Q: The target is subunit IIA of a PTS fructose transporter from Peptoniphilaceae.

Target sequence: MAIITENGILLNQKFSNKKEVLRKLSELSVELGISSSKNEVFKSYVDRENEGLTGMMNNFAIPHAKSSSVKTAQILFIRNENDIEDWETLDESKVNLIISLLIPEDNNEEHLKLLANISRKLMNEENIEILKNAKTKDEILKLLSII

Starting nanobody: QVQLVESGGGLVQPGGSLRLSCAASGFSPADDFERTDGWFRQAPGQGLEAVAAIAVFYGAAYYADSVKGRFTISRDNSKNTLYLQMNSLRAEDTAVYYCAAVNVLTFRFDVKWDYWGQGTLVTVSS

In silico complex, binder last:
């Protein structure tokens, strides 16, 4: 039961590296009232990155934070204009689409269901083209809101 | 409890083909999204060698240089079964083949892989 909102969608960004993106996602989560502590959220993102890959295929990454600081399950979206070279992926593609999950700590099963639903949708190349080329946040909301 | 069971090994002539299967059980469906399956082999007198790996959900695959273009890793997700299609087999492909799984998305083979099958022997000989 994740929610994505217009304010959680950032287009035309120019982040240089993965850490900058994770910091921005953490800050945004607090600004939007999703989380109570940006430092705890950031630590959770980093801990997950250390466990295994979050860069998947077709230029997208699914970083996620699971933390007691997160109040409700939420999706944040960033489209970067440039490739983020230090985000390792399964297919060696370069990351420029970031779909982030924010998950309350006590919700393991919902976390995995949300990851599965996002991953299935993003493995469809038509959906990736929509995300890459969308001119409005509404197009992105329509695609991601039924997760 | 996770079990991996290989089948499909046997004797085949050089240039021939075999398909290995690995039936998996005991995984939660949710594990698929952060699981990597792989095939390893061990020839007589040699160490364990990674052959191919696949991200279970995403389908991205890795192949060792020695098998690229000849071997194909794949899965039937409805049967939770991993396959290795081996074509253009050579004598040096003779080995015990093991399927394995690790609960992380990775194509690193120098880390500990969590689950292993018992192995199936492939012999490539005239």
């Amino acid at each position: 039961m994740a929610i994505i909102t217009e304010n959680g969608i950032l287009l035309n960004q120019k982040f240089s590296n993965k850490k900058e993106v994770l910091r921005k996602l953490s800050e945004l989560s607090v600004e939007l009232g999703i989380s109570s502590s940006k430092n705890e959220v950031f630590k959770s993102y980093v801990d997950r990155e250390n466990e295994g890959l979050t860069g998947m295929m077709n230029n997208f990454a699914i970083p996620h934070a699971k933390s007691s600081s997160v109040k409700t399950a939420q999706i944040l979206f960033i489209r970067n204009e440039n490739d983020i070279e230090d985000w390792e992926t399964l297919d060696e593609s370069k990351v420029n689409l970031i779909i982030s999950l924010l998950i309350p700590e006590d919700n393991n099963e919902e976390h995995l269901k949300l990851l599965a639903n996002i991953s299935r949708k993003l493995m469809n190349e038509e959906n990736i083209e929509i995300l890459k080329n969308a001119k409005t946040k509404d197009e992105i909301l329509k695609l991601l809101s039924i997760i | 409890q996770v079990q991996l069971v290989e089948s499909g090994g046997g004797l085949v002539q050089p240039g021939g083909s075999l398909r290995l299967s690995c039936a998996a059980s005991g995984f939660s469906p949710a594990d698929d999204f952060e699981r990597t399956d792989g095939w390893f082999r061990q020839a007589p007198g040699q160490g364990l060698e990674a052959v191919a790996a696949i991200a279970v959900f995403y389908g991205a695959a890795y192949y060792a240089d020695s098998v690229k273009g000849r071997f194909t890793i794949s899965r039937d997700n409805s049967k939770n079964t991993l396959y290795l299609q081996m074509n253009s087999l050579r004598a040096e492909d003779t080995a015990v083949y093991y399927c394995a799984a690790v609960n992380v998305l990775t194509f690193r083979f120098d880390v500990k892989w969590d689950y292993w099958g018992q192995g199936t022997l492939v012999t490539v000989s005239s």

How does the nanobody sit, numbering each chain sequentially?

A: All structures and binding changes here are computed, not measured. In CDR1, A30 rests on target L112, F33 lies against target L115, A116 and R120, and E34 forms a salt bridge with target R48. CDR2 residues A55, F57, Y58 and A60 cover a largely hydrophobic patch that includes target M56, M57, L90 and M123. From CDR3, L105 meets target M56 and F107 meets target L90.

Q: With that as the baseline, what does A55M in CDR2 do?

A: Predicted binding is weaker. Alanine sits against target L90, while the methionine candidate has no reliable pose. There may be little room beyond a methyl group.

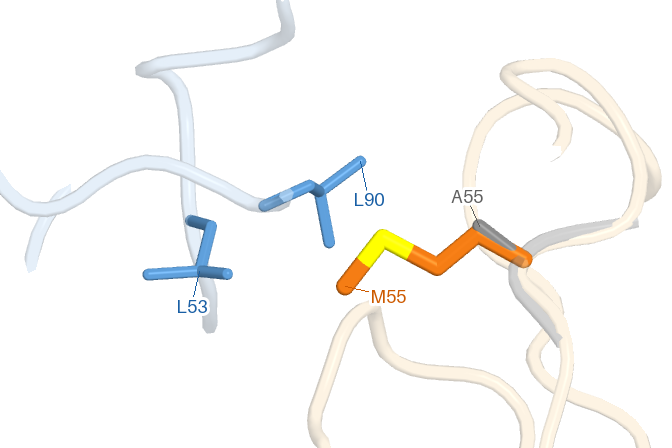
A55M overlaid on the baseline pose near target L53 and L90, with the old side chain gray, the new one orange and target residues blue. In every panel, a dashed line is a polar contact in that particular model; the text counts only contacts that most of the models share.

Q: And A30I/A55Y?

A: It ranks far lower. Both alanines, which touch target L112 and L90 respectively, become bulkier, and the candidate cannot be placed with confidence. Crowding is plausible at either site.

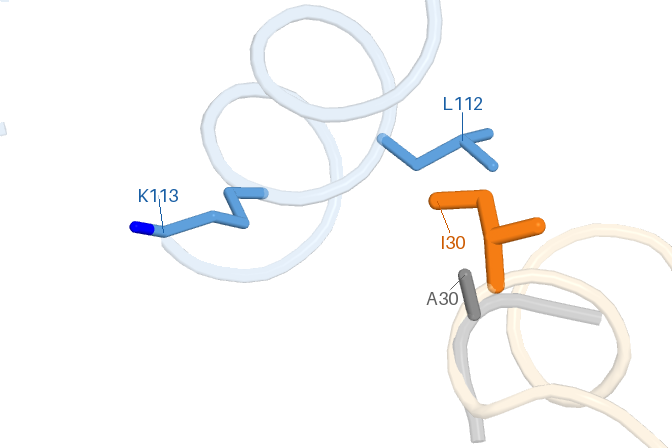
A30I overlaid on the baseline pose near target L112 and K113.

Q: What about F107I in CDR3?

A: Predicted binding is stronger, making this the baseline. Isoleucine keeps the contact with target L90 and adds target L53 and E88, so its branched shape may fit better than the flat ring.

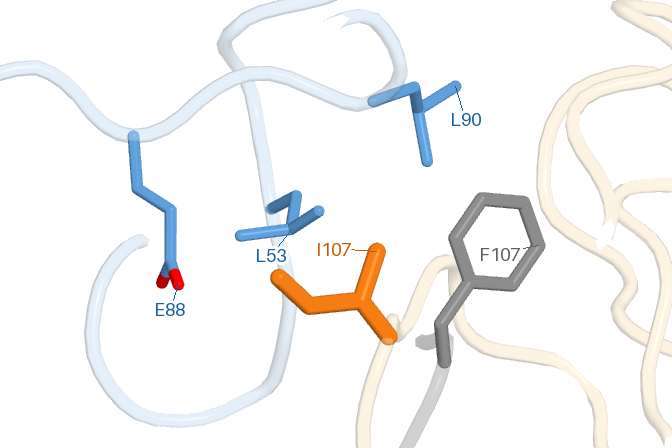
F107I beside target L53, E88 and L90.

Q: How does E34T in CDR1 fare?

A: It is predicted to bind far worse. Glutamate pairs with target R48, hydrogen-bonds to target H64 and touches target L115. Short, neutral threonine probably cannot replace those interactions, though its pose is uncertain.

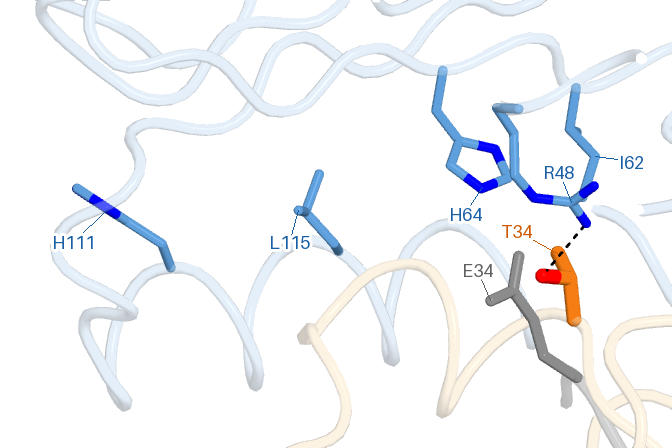
E34T among target R48, I62, H64, H111 and L115.

Q: What happens with F33T/Y58V?

A: It underperforms heavily in silico and has no dependable pose. F33 covers the target helix from L115 to R120, while Y58 lies among target M56, M57, L90 and M123 and hydrogen-bonds to target S119. Smaller side chains likely leave gaps, but their effects cannot be separated.

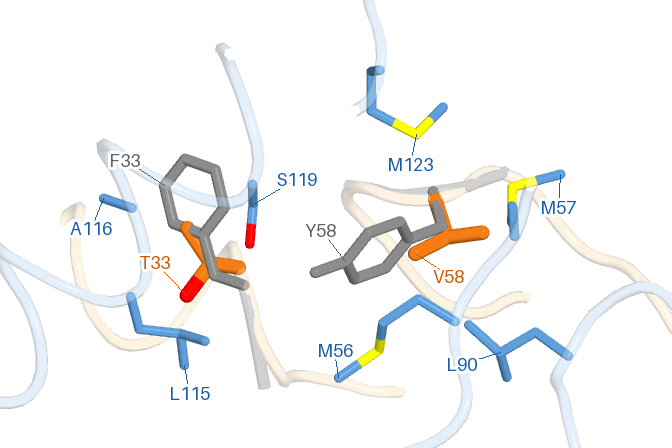
F33T/Y58V overlaid on the baseline pose near target M56, L115, S119 and M123.

Q: And I107S?

A: It ranks about level, so I107 stays. Serine trades packing against target L53, E88 and L90 for a hydrogen bond to E88, and binder Y62 gains one to the backbone of target L90. The polar gains may offset the loss.

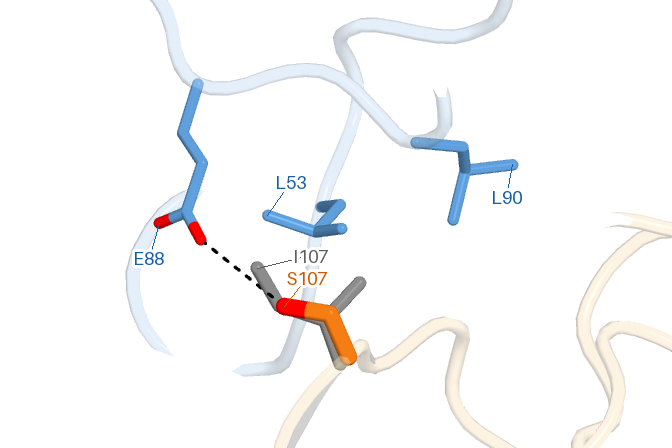
I107S beside target L53, E88 and L90.

Q: What does V104Y do in CDR3?

A: Predicted binding is essentially unchanged, and valine stays. Valine only grazes target E51, whereas tyrosine lies against target E51 and G52. Binder F33 loses contact with target R120, however, perhaps cancelling any benefit.

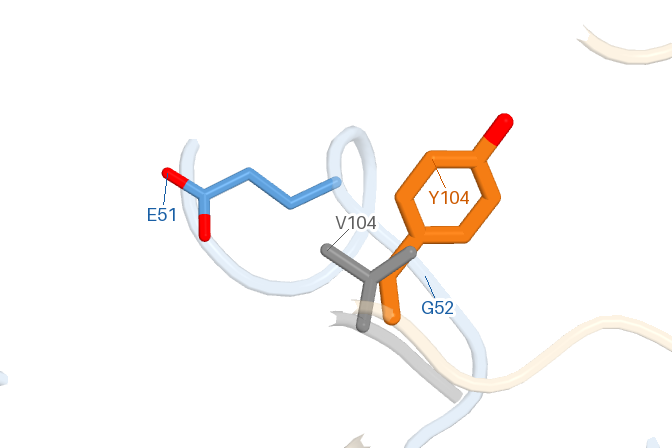
V104Y beside target E51 and G52.

Q: How about F33Y/V104K?

A: The pair outperforms in silico and becomes the baseline. Y33 keeps the ring against target L115, A116 and S119 and hydrogen-bonds to target R120. K104, like valine, only brushes target E51, although their opposite charges could attract. Neither substitution can be credited alone.

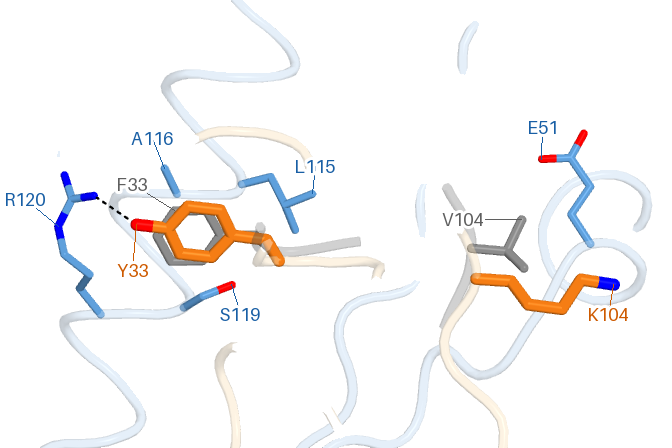
F33Y/V104K with target E51, L115, A116, S119 and R120.

Q: What comes of Y33A/I107T?

A: It ranks lower. Of the ring's partners, A33 retains only target L115. T107 hydrogen-bonds to target E88 and keeps target L90, but leaves target L53. Binder F57 and L105 also lose target M123 and L90, respectively. Since serine is tolerated at 107, the missing ring is the likelier cause.

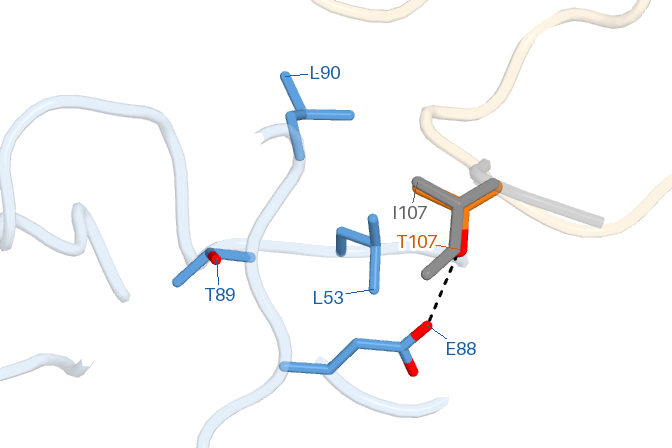
I107T beside target L53, E88, T89 and L90.

Q: And Y33M/Y58F?

A: This candidate is predicted to bind worse. Both positions keep their packing partners, but the hydrogen bonds to target R120 and S119 disappear, and binder E34 slips off target L115. The Y58 hydroxyl may matter, although the pair does not isolate it.

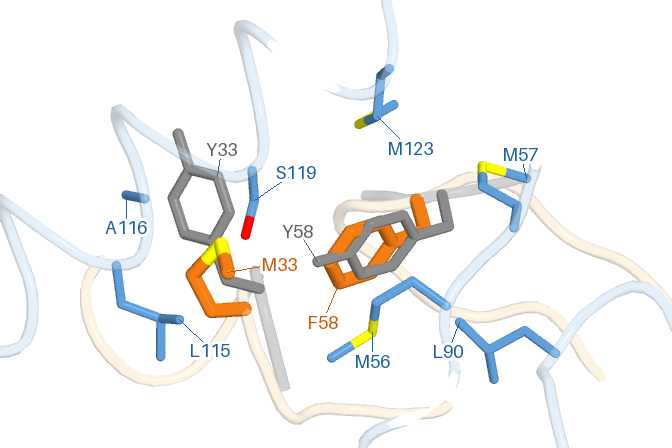
Y33M/Y58F with target M56, M57, L115, S119 and M123.

Q: What about T106V/I107S in CDR3?

A: Predicted binding holds about steady, and neither is kept. Either residue at 106 scarcely reaches target L53 and L90, while S107 again exchanges packing for a hydrogen bond to target E88.

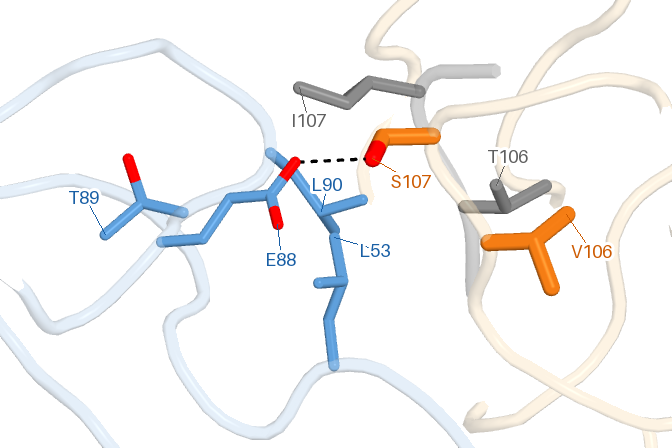
T106V/I107S beside target L53, E88, T89 and L90.

Q: How does E34Y compare?

A: It underperforms in silico. Tyrosine gives up the salt bridge with target R48 and hydrogen-bonds to target E51. The pose shifts: binder Y33 leaves target A116 and S119 for target R48 and H64, and binder A30 loses target L112. This suggests that the glutamate holds CDR1 in position.

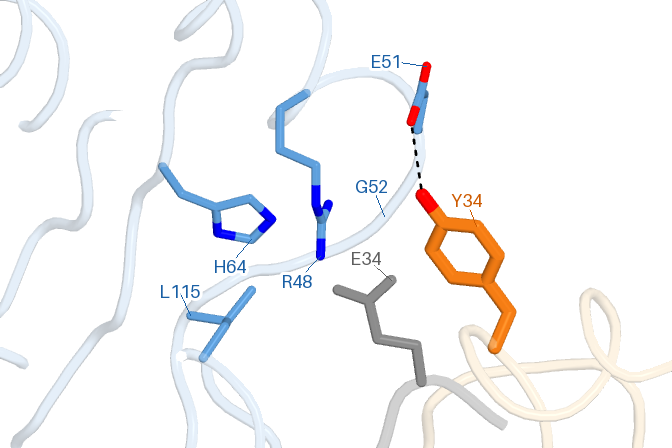
E34Y among target R48, E51, G52, H64 and L115.

Q: And A60M in CDR2?

A: Predicted binding weakens. Alanine touches target M57 and L90, while methionine keeps L90 but swaps M57 for target D91. An acidic neighbor is probably a poorer match for a nonpolar side chain.

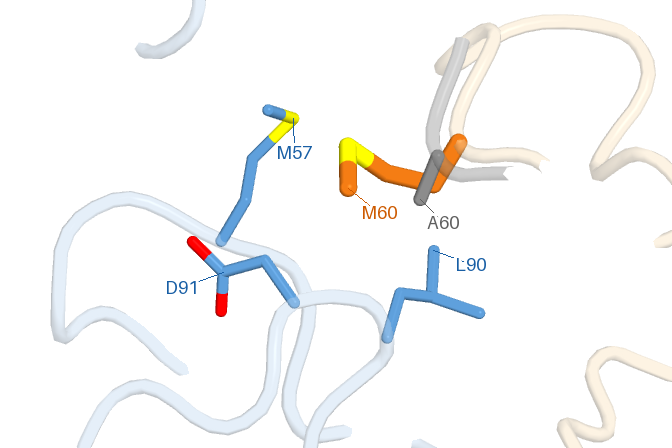
A60M beside target M57, L90 and D91.

Q: What does Y33F/I107R do?

A: It ranks higher and is the new baseline. F33 still covers target L115, A116 and S119, without the hydrogen bond to target R120. R107 leaves target L53 and E88, hydrogen-bonds to the backbone of target L90, and lies along target L90 and E92. Its reach and positive charge plausibly suit this acidic loop, though its effect is not isolated.

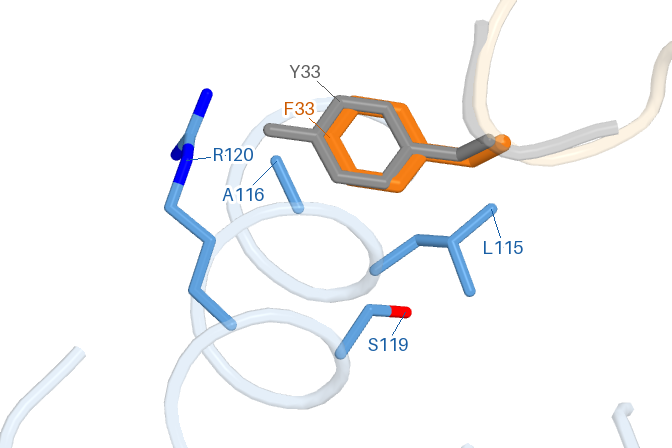
Y33F beside target L115, A116, S119 and R120.

Q: How does L105Y in CDR3 fare?

A: It is predicted to bind worse. Both residues make a backbone-to-backbone hydrogen bond with target L53 and touch target M56 and L90, and binder Y58 even gains target F60. The contacts do not explain the decline.

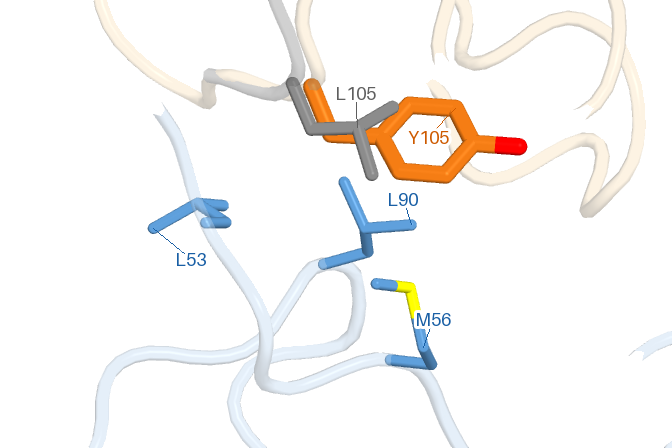
L105Y beside target L53, M56 and L90.

Q: What about Y58R?

A: Predicted binding is far weaker, with no trustworthy pose. Tyrosine fills the space among target M56, M57, L90 and M123 and bonds to target S119. Burying a charge in such nonpolar surroundings is probably costly.

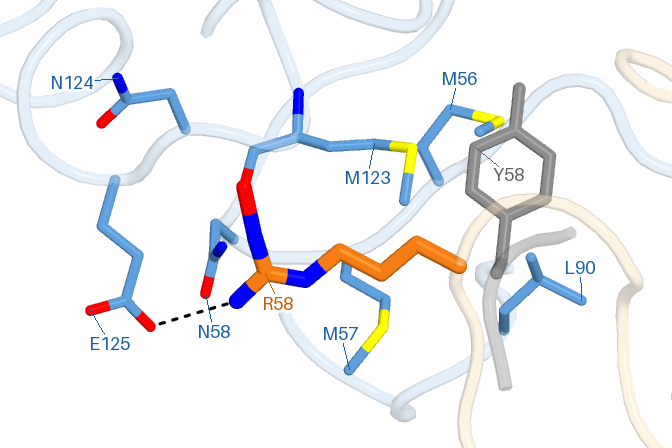
Y58R near target M56, M57, L90 and M123.

Q: And F33S/Y58T?

A: It ranks far lower. S33 retains only target A116, and T58 only target M57 and M123, with no hydrogen bond to target S119. Small polar residues apparently cannot cover what the two rings do.

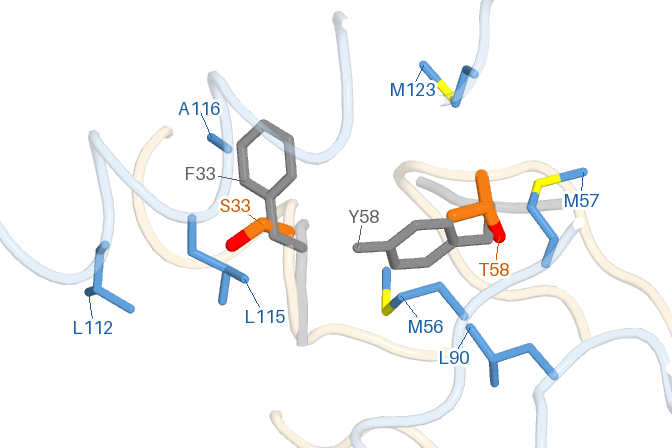
F33S/Y58T with target M56, M57, L90, L115, A116 and M123.

Q: Which candidate ranks highest overall?

A: The one that differs from the start by V104K/F107R, and it is predicted to bind far better than the start. In its confidently modelled interface, K104 rests against target E51.

Its sequence: QVQLVESGGGLVQPGGSLRLSCAASGFSPADDFERTDGWFRQAPGQGLEAVAAIAVFYGAAYYADSVKGRFTISRDNSKNTLYLQMNSLRAEDTAVYYCAAVNKLTRRFDVKWDYWGQGTLVTVSS

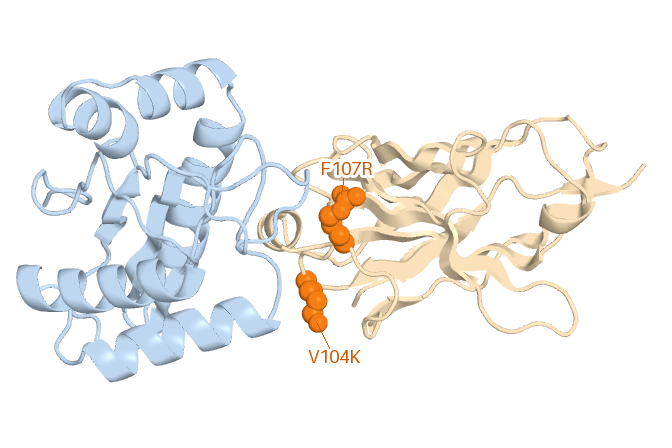
The whole complex, with the target pale blue, the binder pale orange and the V104K/F107R side chains as orange spheres.

Q: What does this target want from a binder?

A: The predictions favor tyrosine at binder position 58, with its ring among the target's methionines and a hydrogen bond to target S119. They also favor an aromatic ring at 33 against the target helix and glutamate at 34 opposite target R48. Around that core, they prefer alanine at 55 and 60 and leucine at 105. Binder position 107 accepts varied chemistry, and the top candidate puts arginine there and lysine at 104, each beside a target glutamate. They argue against bulk at 55, 60 or 105, losing the acid at 34, placing arginine at 58, or replacing the rings at 33 and 58 with small side chains.